# Side-chain replacements in a minibinder against a lytic transglycosylase

The surface covered by this 80-residue minibinder consists of a short exposed strand, its flanking loops and parts of neighbouring helices. It belongs to a catalytic lytic transglycosylase sequence from Micromonosporaceae. All structures and outcomes described here come from computation rather than experiment.

Target sequence: MKAALADAAAKTYWPTSAPDIRIPPALIKATAWQESGWQSAIVACDGGIGLMQVMPATADWMNQRFGQSYDVWDYRDNAYLGANYLAWLTKYIGDMYFDDYRLDATLCSAELNSCLLNAVIAAYNYGHGAVASEGSPLTIPNPRYVGNVRALMTECVCLSY

Starting binder: MDGKLIFWDSKNLAALVYDLDEKKFYYERYESKDANKEAYFAGELGGEELDPSDPEDRKVIDSILDKVFSKVPEVRKFLE

Backbone model:
């Protein structure tokens, strides 16, 4: 699991328009823990599949949008799909509300909507439309989820695996 | 799949586990999703075996699988 998540984070998903978007390894590891507890063969009743709890529609969308053929049922490819969606959210929200694509926790203040990192975390769970809408303030509808992932980025046993 | 397929029901805080080798179902309720994650991480994921031929056990199995199939119909191929 650790190697698959690290490999997925290392990939450049926006090589032309946003080559500086890189998913922090701690972010993908924490997100996978929050979503599945690294249970690679888990399926939620709401339709989330595997390690990153990728929805079938999200898997199809990322594959079509980026010209890929990742298999959501393969745990390595599931990690790539999850990282791909994080990278898509980073560019989408970054373009709309921020001057760059930095996912650095030091940019975050006590306000949850103060940084791109928190917004990407929120949108992974709640969907980008609920977090980021043109002409509206950046909104964090799921503060507990964001807080949990942020805590896991520094204090999860999964980070040492 | 690593020999087991896990179906998570967040409303009831329950895991239905299908062992792909044994072709058997196991069921366990948890205090929280975190308790389920901790059990899995510790290698302690278990539960009571359910018998699909027992009407009460079949109700439990179907209540979870019907939800999963409505969202992810292709999962059925792993249960065949």
């Amino acid at each position: 699991m650790k190697a698959a998540l690290a490999d997925a984070a290392a990939k450049t998903y926006w090589p032309t328009s946003a080559p500086d978007i890189r998913i922090p390894p701690a972010l993908i590891k924490a997100t996978a823990w929050q979503e599945s507890g690294w249970q690679s063969a888990i399926v939620a009743c709401d339709g989330g599949i595997g390690l990153m709890q990728v929805m079938p529609a999200t898997a199809d969308w990322m594959n079509q949008r980026f010209g890929q053929s990742y298999d959501v049922w393969d745990y390595r490819d599931n990690a790539y799909l999850g990282a791909n969606y994080l990278a898509w959210l980073t560019k989408y929200i970054g373009d709309m509300y921020f001057d760059d694509y930095r996912l650095d926790a030091t940019l975050c203040s006590a306000e949850l909507n103060s940084c791109l990192l928190n917004a990407v975390i929120a949108a992974y769970n709640y969907g980008h439309g609920a977090v980021a809408s043109e002409g509206s303030p950046l909104t964090i509808p799921n503060p507990r989820y964001v807080g949990n992932v942020r805590a896991l980025m520094t204090e999860c046993v999964c980070l040492s695996y | 799949m690593d020999g087991k397929l896990i179906f998570w029901d967040s409303k009831n805080l329950a895991a239905l586990v299908y062992d792909l080798d044994e072709k058997k179902f196991y069921y366990e309720r948890y205090e929280s999703k975190d308790a389920n994650k901790e059990a899995y991480f510790a290698g302690e994921l278990g539960g009571e075996e359910l018998d699909p031929s027992d009407p009460e056990d079949r109700k439990v199995i179907d209540s979870i699988l019907d939800k999963v199939f409505s969202k992810v119909p292709e999962v059925r191929k792993f249960l065949e």

The binder's first strand pairs with the backbone of target A41, V43 and C45. Its first helix lies against the target from W33 to Q39, and its C-terminal region covers target C45 to I49 and W73. Each candidate is built from, and compared with, the best design so far. Replacements always refer to the binder.

## Y40→N + F78→Y

With Y40→N + F78→Y in place, predicted binding falls. Both positions keep their target partners, Q39 and W73 respectively, but binder E74 loses its hydrogen bond to W73. The more polar side chains may pack less well, and the starting design is retained.

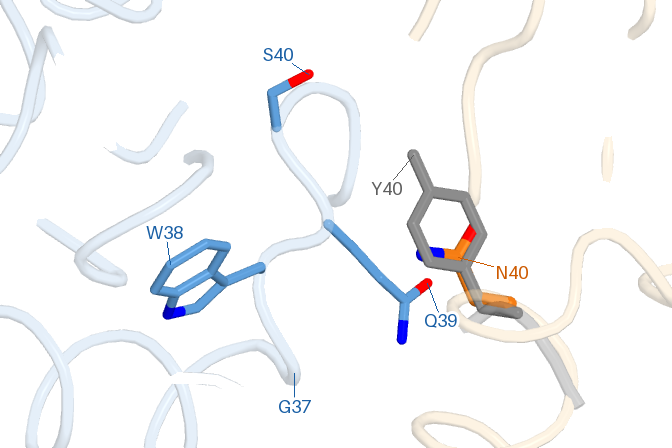
Y40→N, with the old side chain in gray, the new one in orange and target G37, W38, Q39 and S40 in blue. Only one of the repeated predictions is pictured each time, with dashes for its possible hydrogen bonds; only those that persist from model to model count as bonds in the text.

## Y40→R + F78→Y

Consider Y40→R + F78→Y, which greatly hurts modelled binding. The same target partners remain, so the contacts do not explain the loss. Because this candidate and the previous one share Y78, arginine appears less suitable than asparagine at position 40.

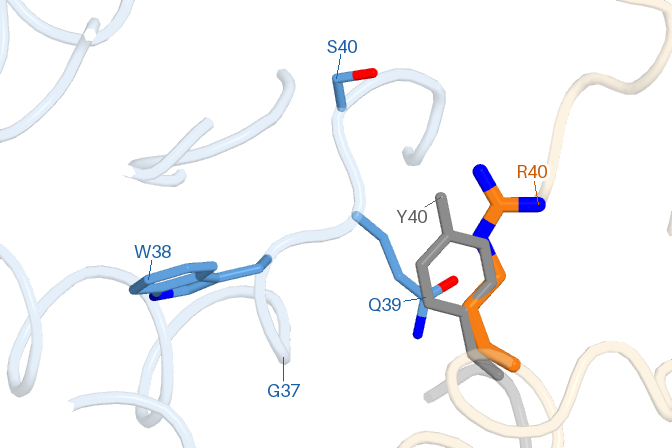
Y40→R beside target G37, W38, Q39 and S40.

## M1→I + K37→N

Engineered into the starting design, M1→I + K37→N tightens predicted binding. Binder I1 keeps target W73 but leaves A41. Binder K37 reached the backbone of target W33 and Q34, whereas N37 hydrogen-bonds to target Q39. A short, neutral amide may fit better here, although its effect is not isolated. Both replacements are carried forward.

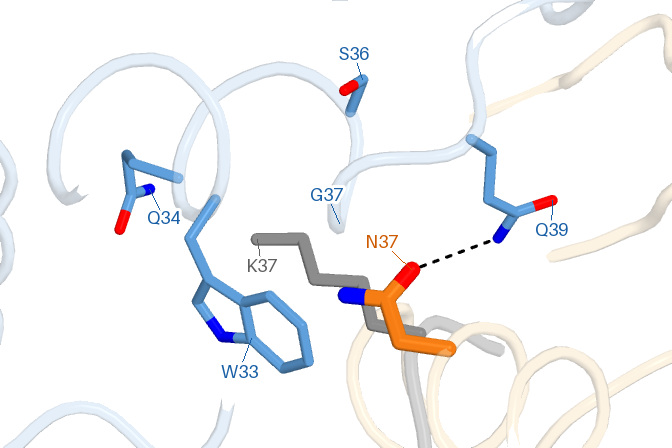
K37→N near target W33, Q34, G37 and Q39.

## I1→M + L5→I + N36→R

For I1→M + L5→I + N36→R, the prediction is that binding goes up. The restored methionine regains target A41, while position 5 stays peripheral. Position 36 exchanges a hydrogen bond to target Q39 for one to the E35 backbone. Binder N37 shifts its bond from target Q39 to the W33 backbone, and binder K33 engages target Q34 and E35. Long, basic donors plausibly suit this stretch of carbonyls and its acidic side chain. All three replacements are kept.

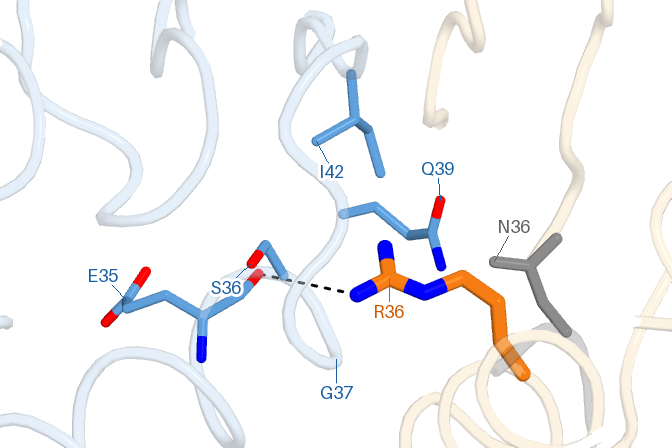
N36→R near target E35, S36, Q39 and I42.

## F7→N + N37→T + V72→W

F7→N + N37→T + V72→W is predicted to be a large setback. No reliable bound arrangement emerges, so only the old contacts can be read. Binder F7 covered target V43, binder N37 bonded to the target backbone, and binder V72 nestled among target V43, G47, I49 and W73. Lost packing, lost hydrogen bonds or crowding by tryptophan could each contribute.

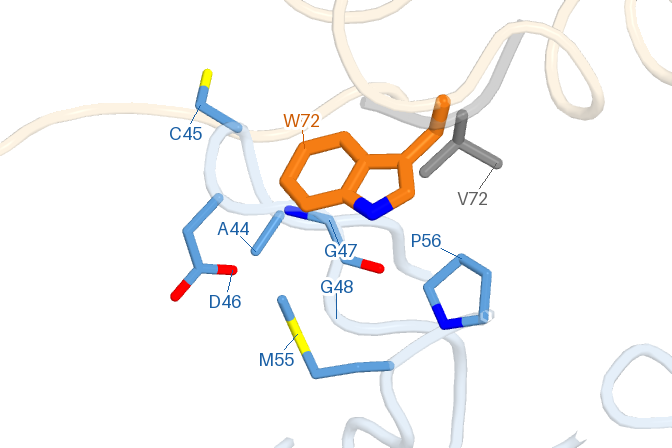
V72→W laid onto the earlier design's pose, near target C45, D46, G47 and P56.

## I5→L + E56→K

Here I5→L + E56→K is examined, and computed binding is sharply diminished. Binder L5 settles against target A41, while position 56 has no lasting partner before or after. Binder R36 and N37 lose their backbone bonds to target E35 and W33, which may outweigh N37's regained bond to target Q39.

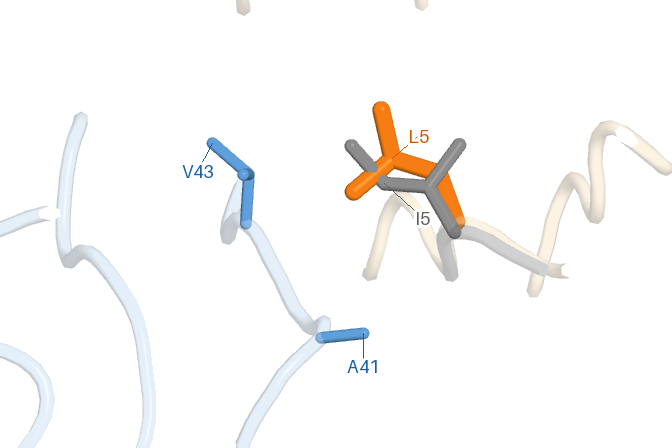
I5→L beside target A41 and V43.

## R36→F + N37→F + K71→M

With R36→F + N37→F + K71→M in place, expected binding falls steeply. Binder M71 meets target D46 and G47, as lysine did. Binder F36 turns to target I42, and binder F37 rests on target E35, S36 and G37. Neither ring can supply the former hydrogen bonds to the backbone, suggesting that nonpolar contact is a poor substitute here.

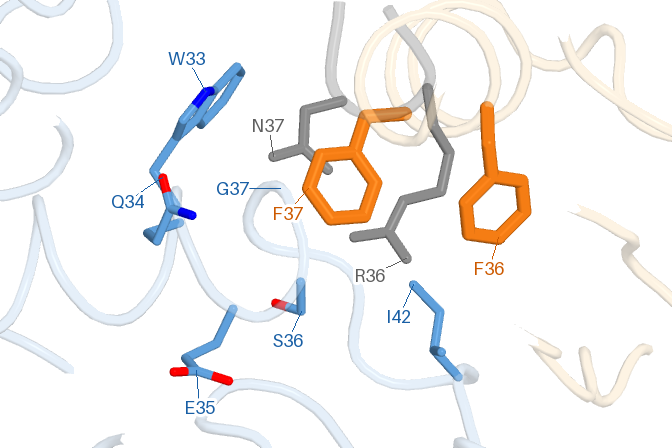
R36→F and N37→F near target E35, S36, G37 and I42.

## D2→E + L20→R + D34→Q

Consider D2→E + L20→R + D34→Q, which helps predicted binding. Positions 2 and 20 make no persistent contact with the target, and position 34 merely moves from grazing target Q34 to grazing target W33. The contacts leave the gain unexplained, but all three replacements are carried forward.

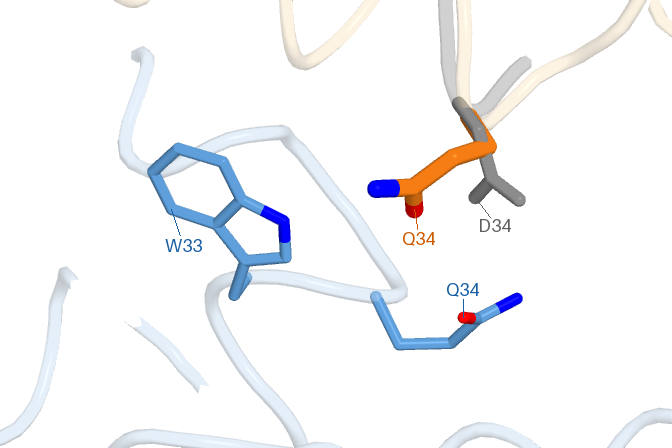
Binder D34→Q beside target W33 and Q34.

## E38→A + S53→K + S70→E

Introduced into the best design so far, E38→A + S53→K + S70→E leaves modelled binding about the same. None of these positions steadily touches the target in either form, consistent with a tolerant outer surface. The candidate is not adopted.

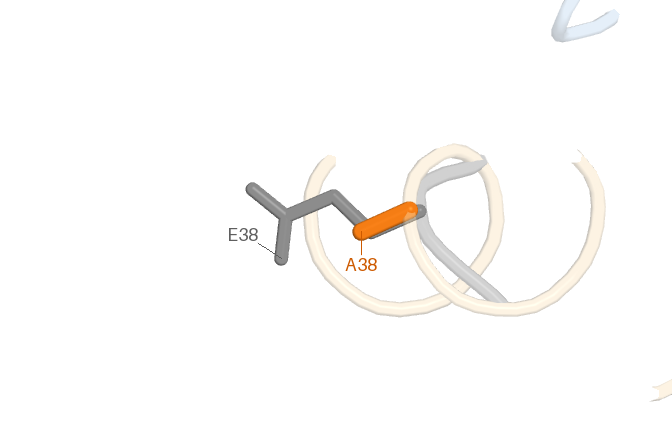
E38→A, with no target residue close enough to be drawn.

## Y30→F + E38→A + E56→K

For Y30→F + E38→A + E56→K, computed binding is up. Positions 30 and 56 remain out of contact, and binder A38 only brushes target W33. Binder K33 adds a hydrogen bond to the backbone of target E35, so the benefit may be indirect. A38 and K56 have each appeared without a gain, but in different company, so F30 cannot be credited alone. All three are kept.

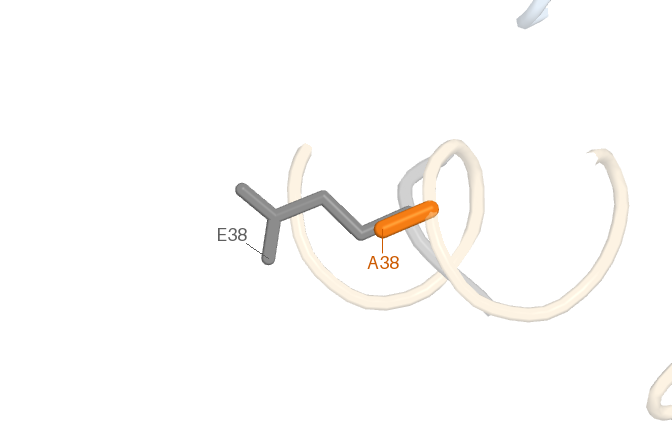
E38→A, shown without target residues because none lies near enough.

## I6→F + Y40→R

I6→F + Y40→R is likely a setback for predicted binding. Binder F6 preserves the strand pairing and contact with target I42, but loses isoleucine's contact with target Q39. Binder R40 adds a hydrogen bond to Q39, while binder K33 loses its bond to target E35. The new bond apparently fails to compensate for these losses.

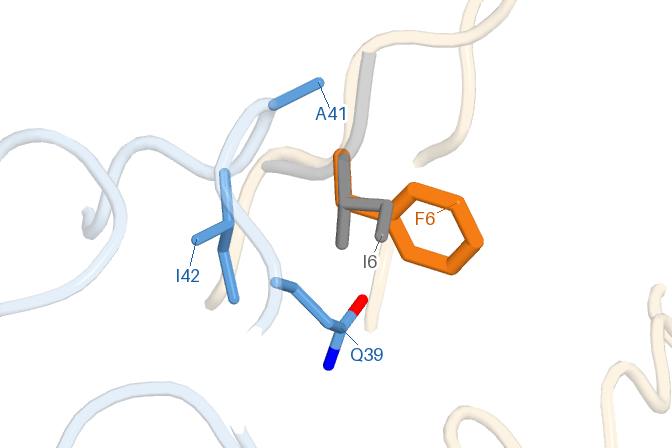
I6→F beside target Q39, A41 and I42.

## F7→L + Q34→D + N37→Y

When F7→L + Q34→D + N37→Y is examined, modelled binding is greatly diminished. Binder L7 scarcely reaches target V43, which phenylalanine covered, and position 34 has no stable partner. Binder Y37 bonds to the backbone of target W33, Q34 and G37, yet binder K33 and R36 lose their bonds to target E35. The bulky ring or the restored negative charge may disturb these neighbours.

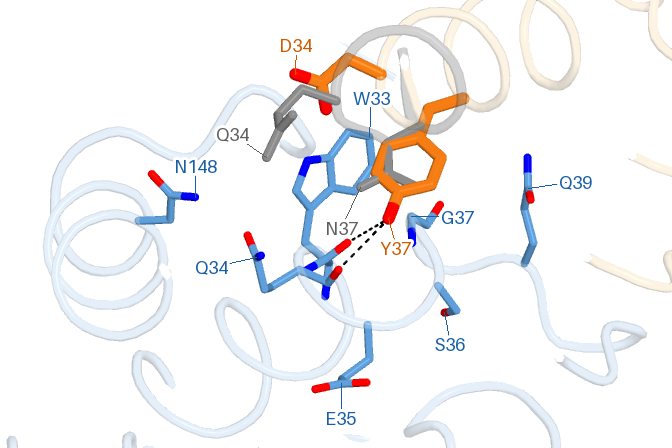
Binder N37→Y and Q34→D near target W33, Q34, E35 and G37.

## K4→W + W8→L

With K4→W + W8→L in place, predicted binding drops sharply. Binder W4 lies against target A41, which lysine only skimmed. Binder L8 keeps the strand pairing and target I42, and adds target A44. However, binder D9 leaves target C45, and binder K33 loses its bonds to the target backbone. The indole at position 8 may help align strand and helix, although W4 could also be responsible.

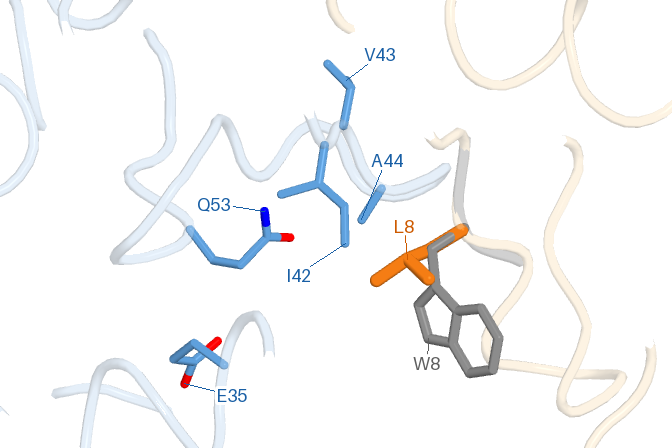
W8→L near target E35, I42, V43 and A44.

## I5→V + F41→V + V75→S

Consider I5→V + F41→V + V75→S, which severely hurts expected binding. Binder V5 now rests on target A41, but position 41 loses target V157, position 75 loses target W73, and binder F7 leaves target V43. The smaller side chains probably leave hydrophobic surface poorly covered, despite new contacts from binder E74 and K77 to W73.

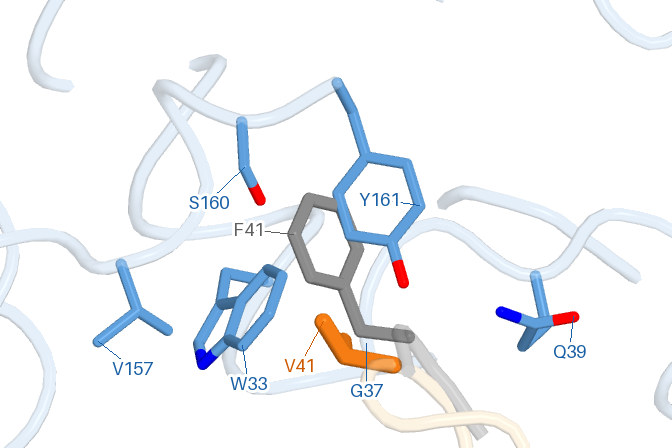
F41→V near target W33, V157 and Y161.

## F7→W + N37→M + K67→W

Built into the best design so far, F7→W + N37→M + K67→W greatly loosens predicted binding. The complex is too uncertain for new contacts to be assigned. Methionine cannot reproduce the amide hydrogen bonds of binder N37, and tryptophan may be too large where binder F7 met target V43 or binder K67 met target C45.

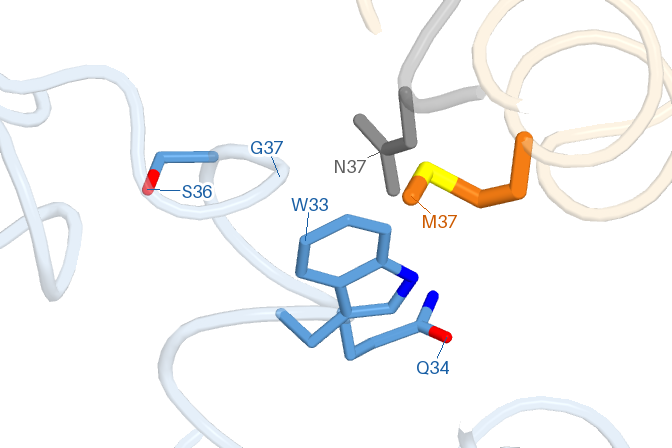
N37→M near target W33, Q34, S36 and G37.

## The resulting design

The best design overall is the candidate that introduces Y30→F + E38→A + E56→K. Relative to the start it carries D2→E + L5→I + L20→R + Y30→F + D34→Q + N36→R + K37→N + E38→A + E56→K. Its predicted binding is far better, and its interface is modelled with confidence.

Final binder: MEGKIIFWDSKNLAALVYDRDEKKFYYERFESKQARNAAYFAGELGGEELDPSDPKDRKVIDSILDKVFSKVPEVRKFLE

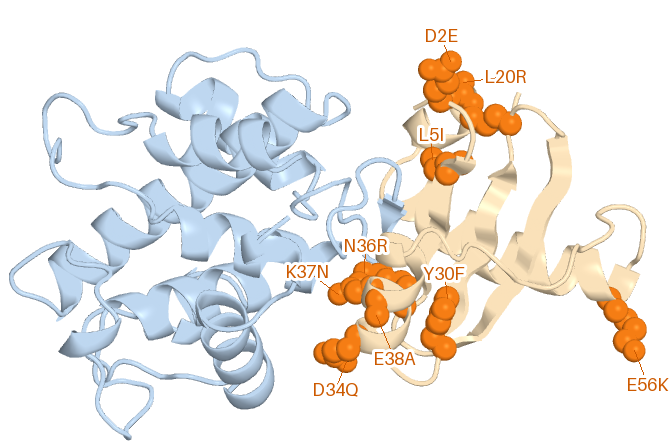
The final complex, with the target in pale blue, the binder in pale orange and side chains that differ from the start as orange spheres.

## What this target wants from a binder

The predictions favor a binder strand that pairs with target A41, V43 and C45, presenting branched I6 and aromatic W8 to target I42 and F7 to target V43. Along the first helix they favor hydrogen-bond donors: long, basic K33 and R36 for the backbone around target E35, and compact N37 for that of target W33 and G37.

Packing completes the interface. Aromatic binder Y40 meets target Q39, and binder F41 spans target W33, V157 and Y161. Nonpolar binder M1, V72, V75 and F78 surround target W73, while binder K67, V68 and K71 cover target C45 to G47.

Because the replacements come in groups, the cautions are inferences. The predictions disfavor bulky or nonpolar residues at binder position 37, asparagine or arginine at 40, the tested substitutes for F7, and smaller side chains at 8, 41 and 75. They also disfavor extra packing gained at the expense of hydrogen bonds to the backbone of target E35.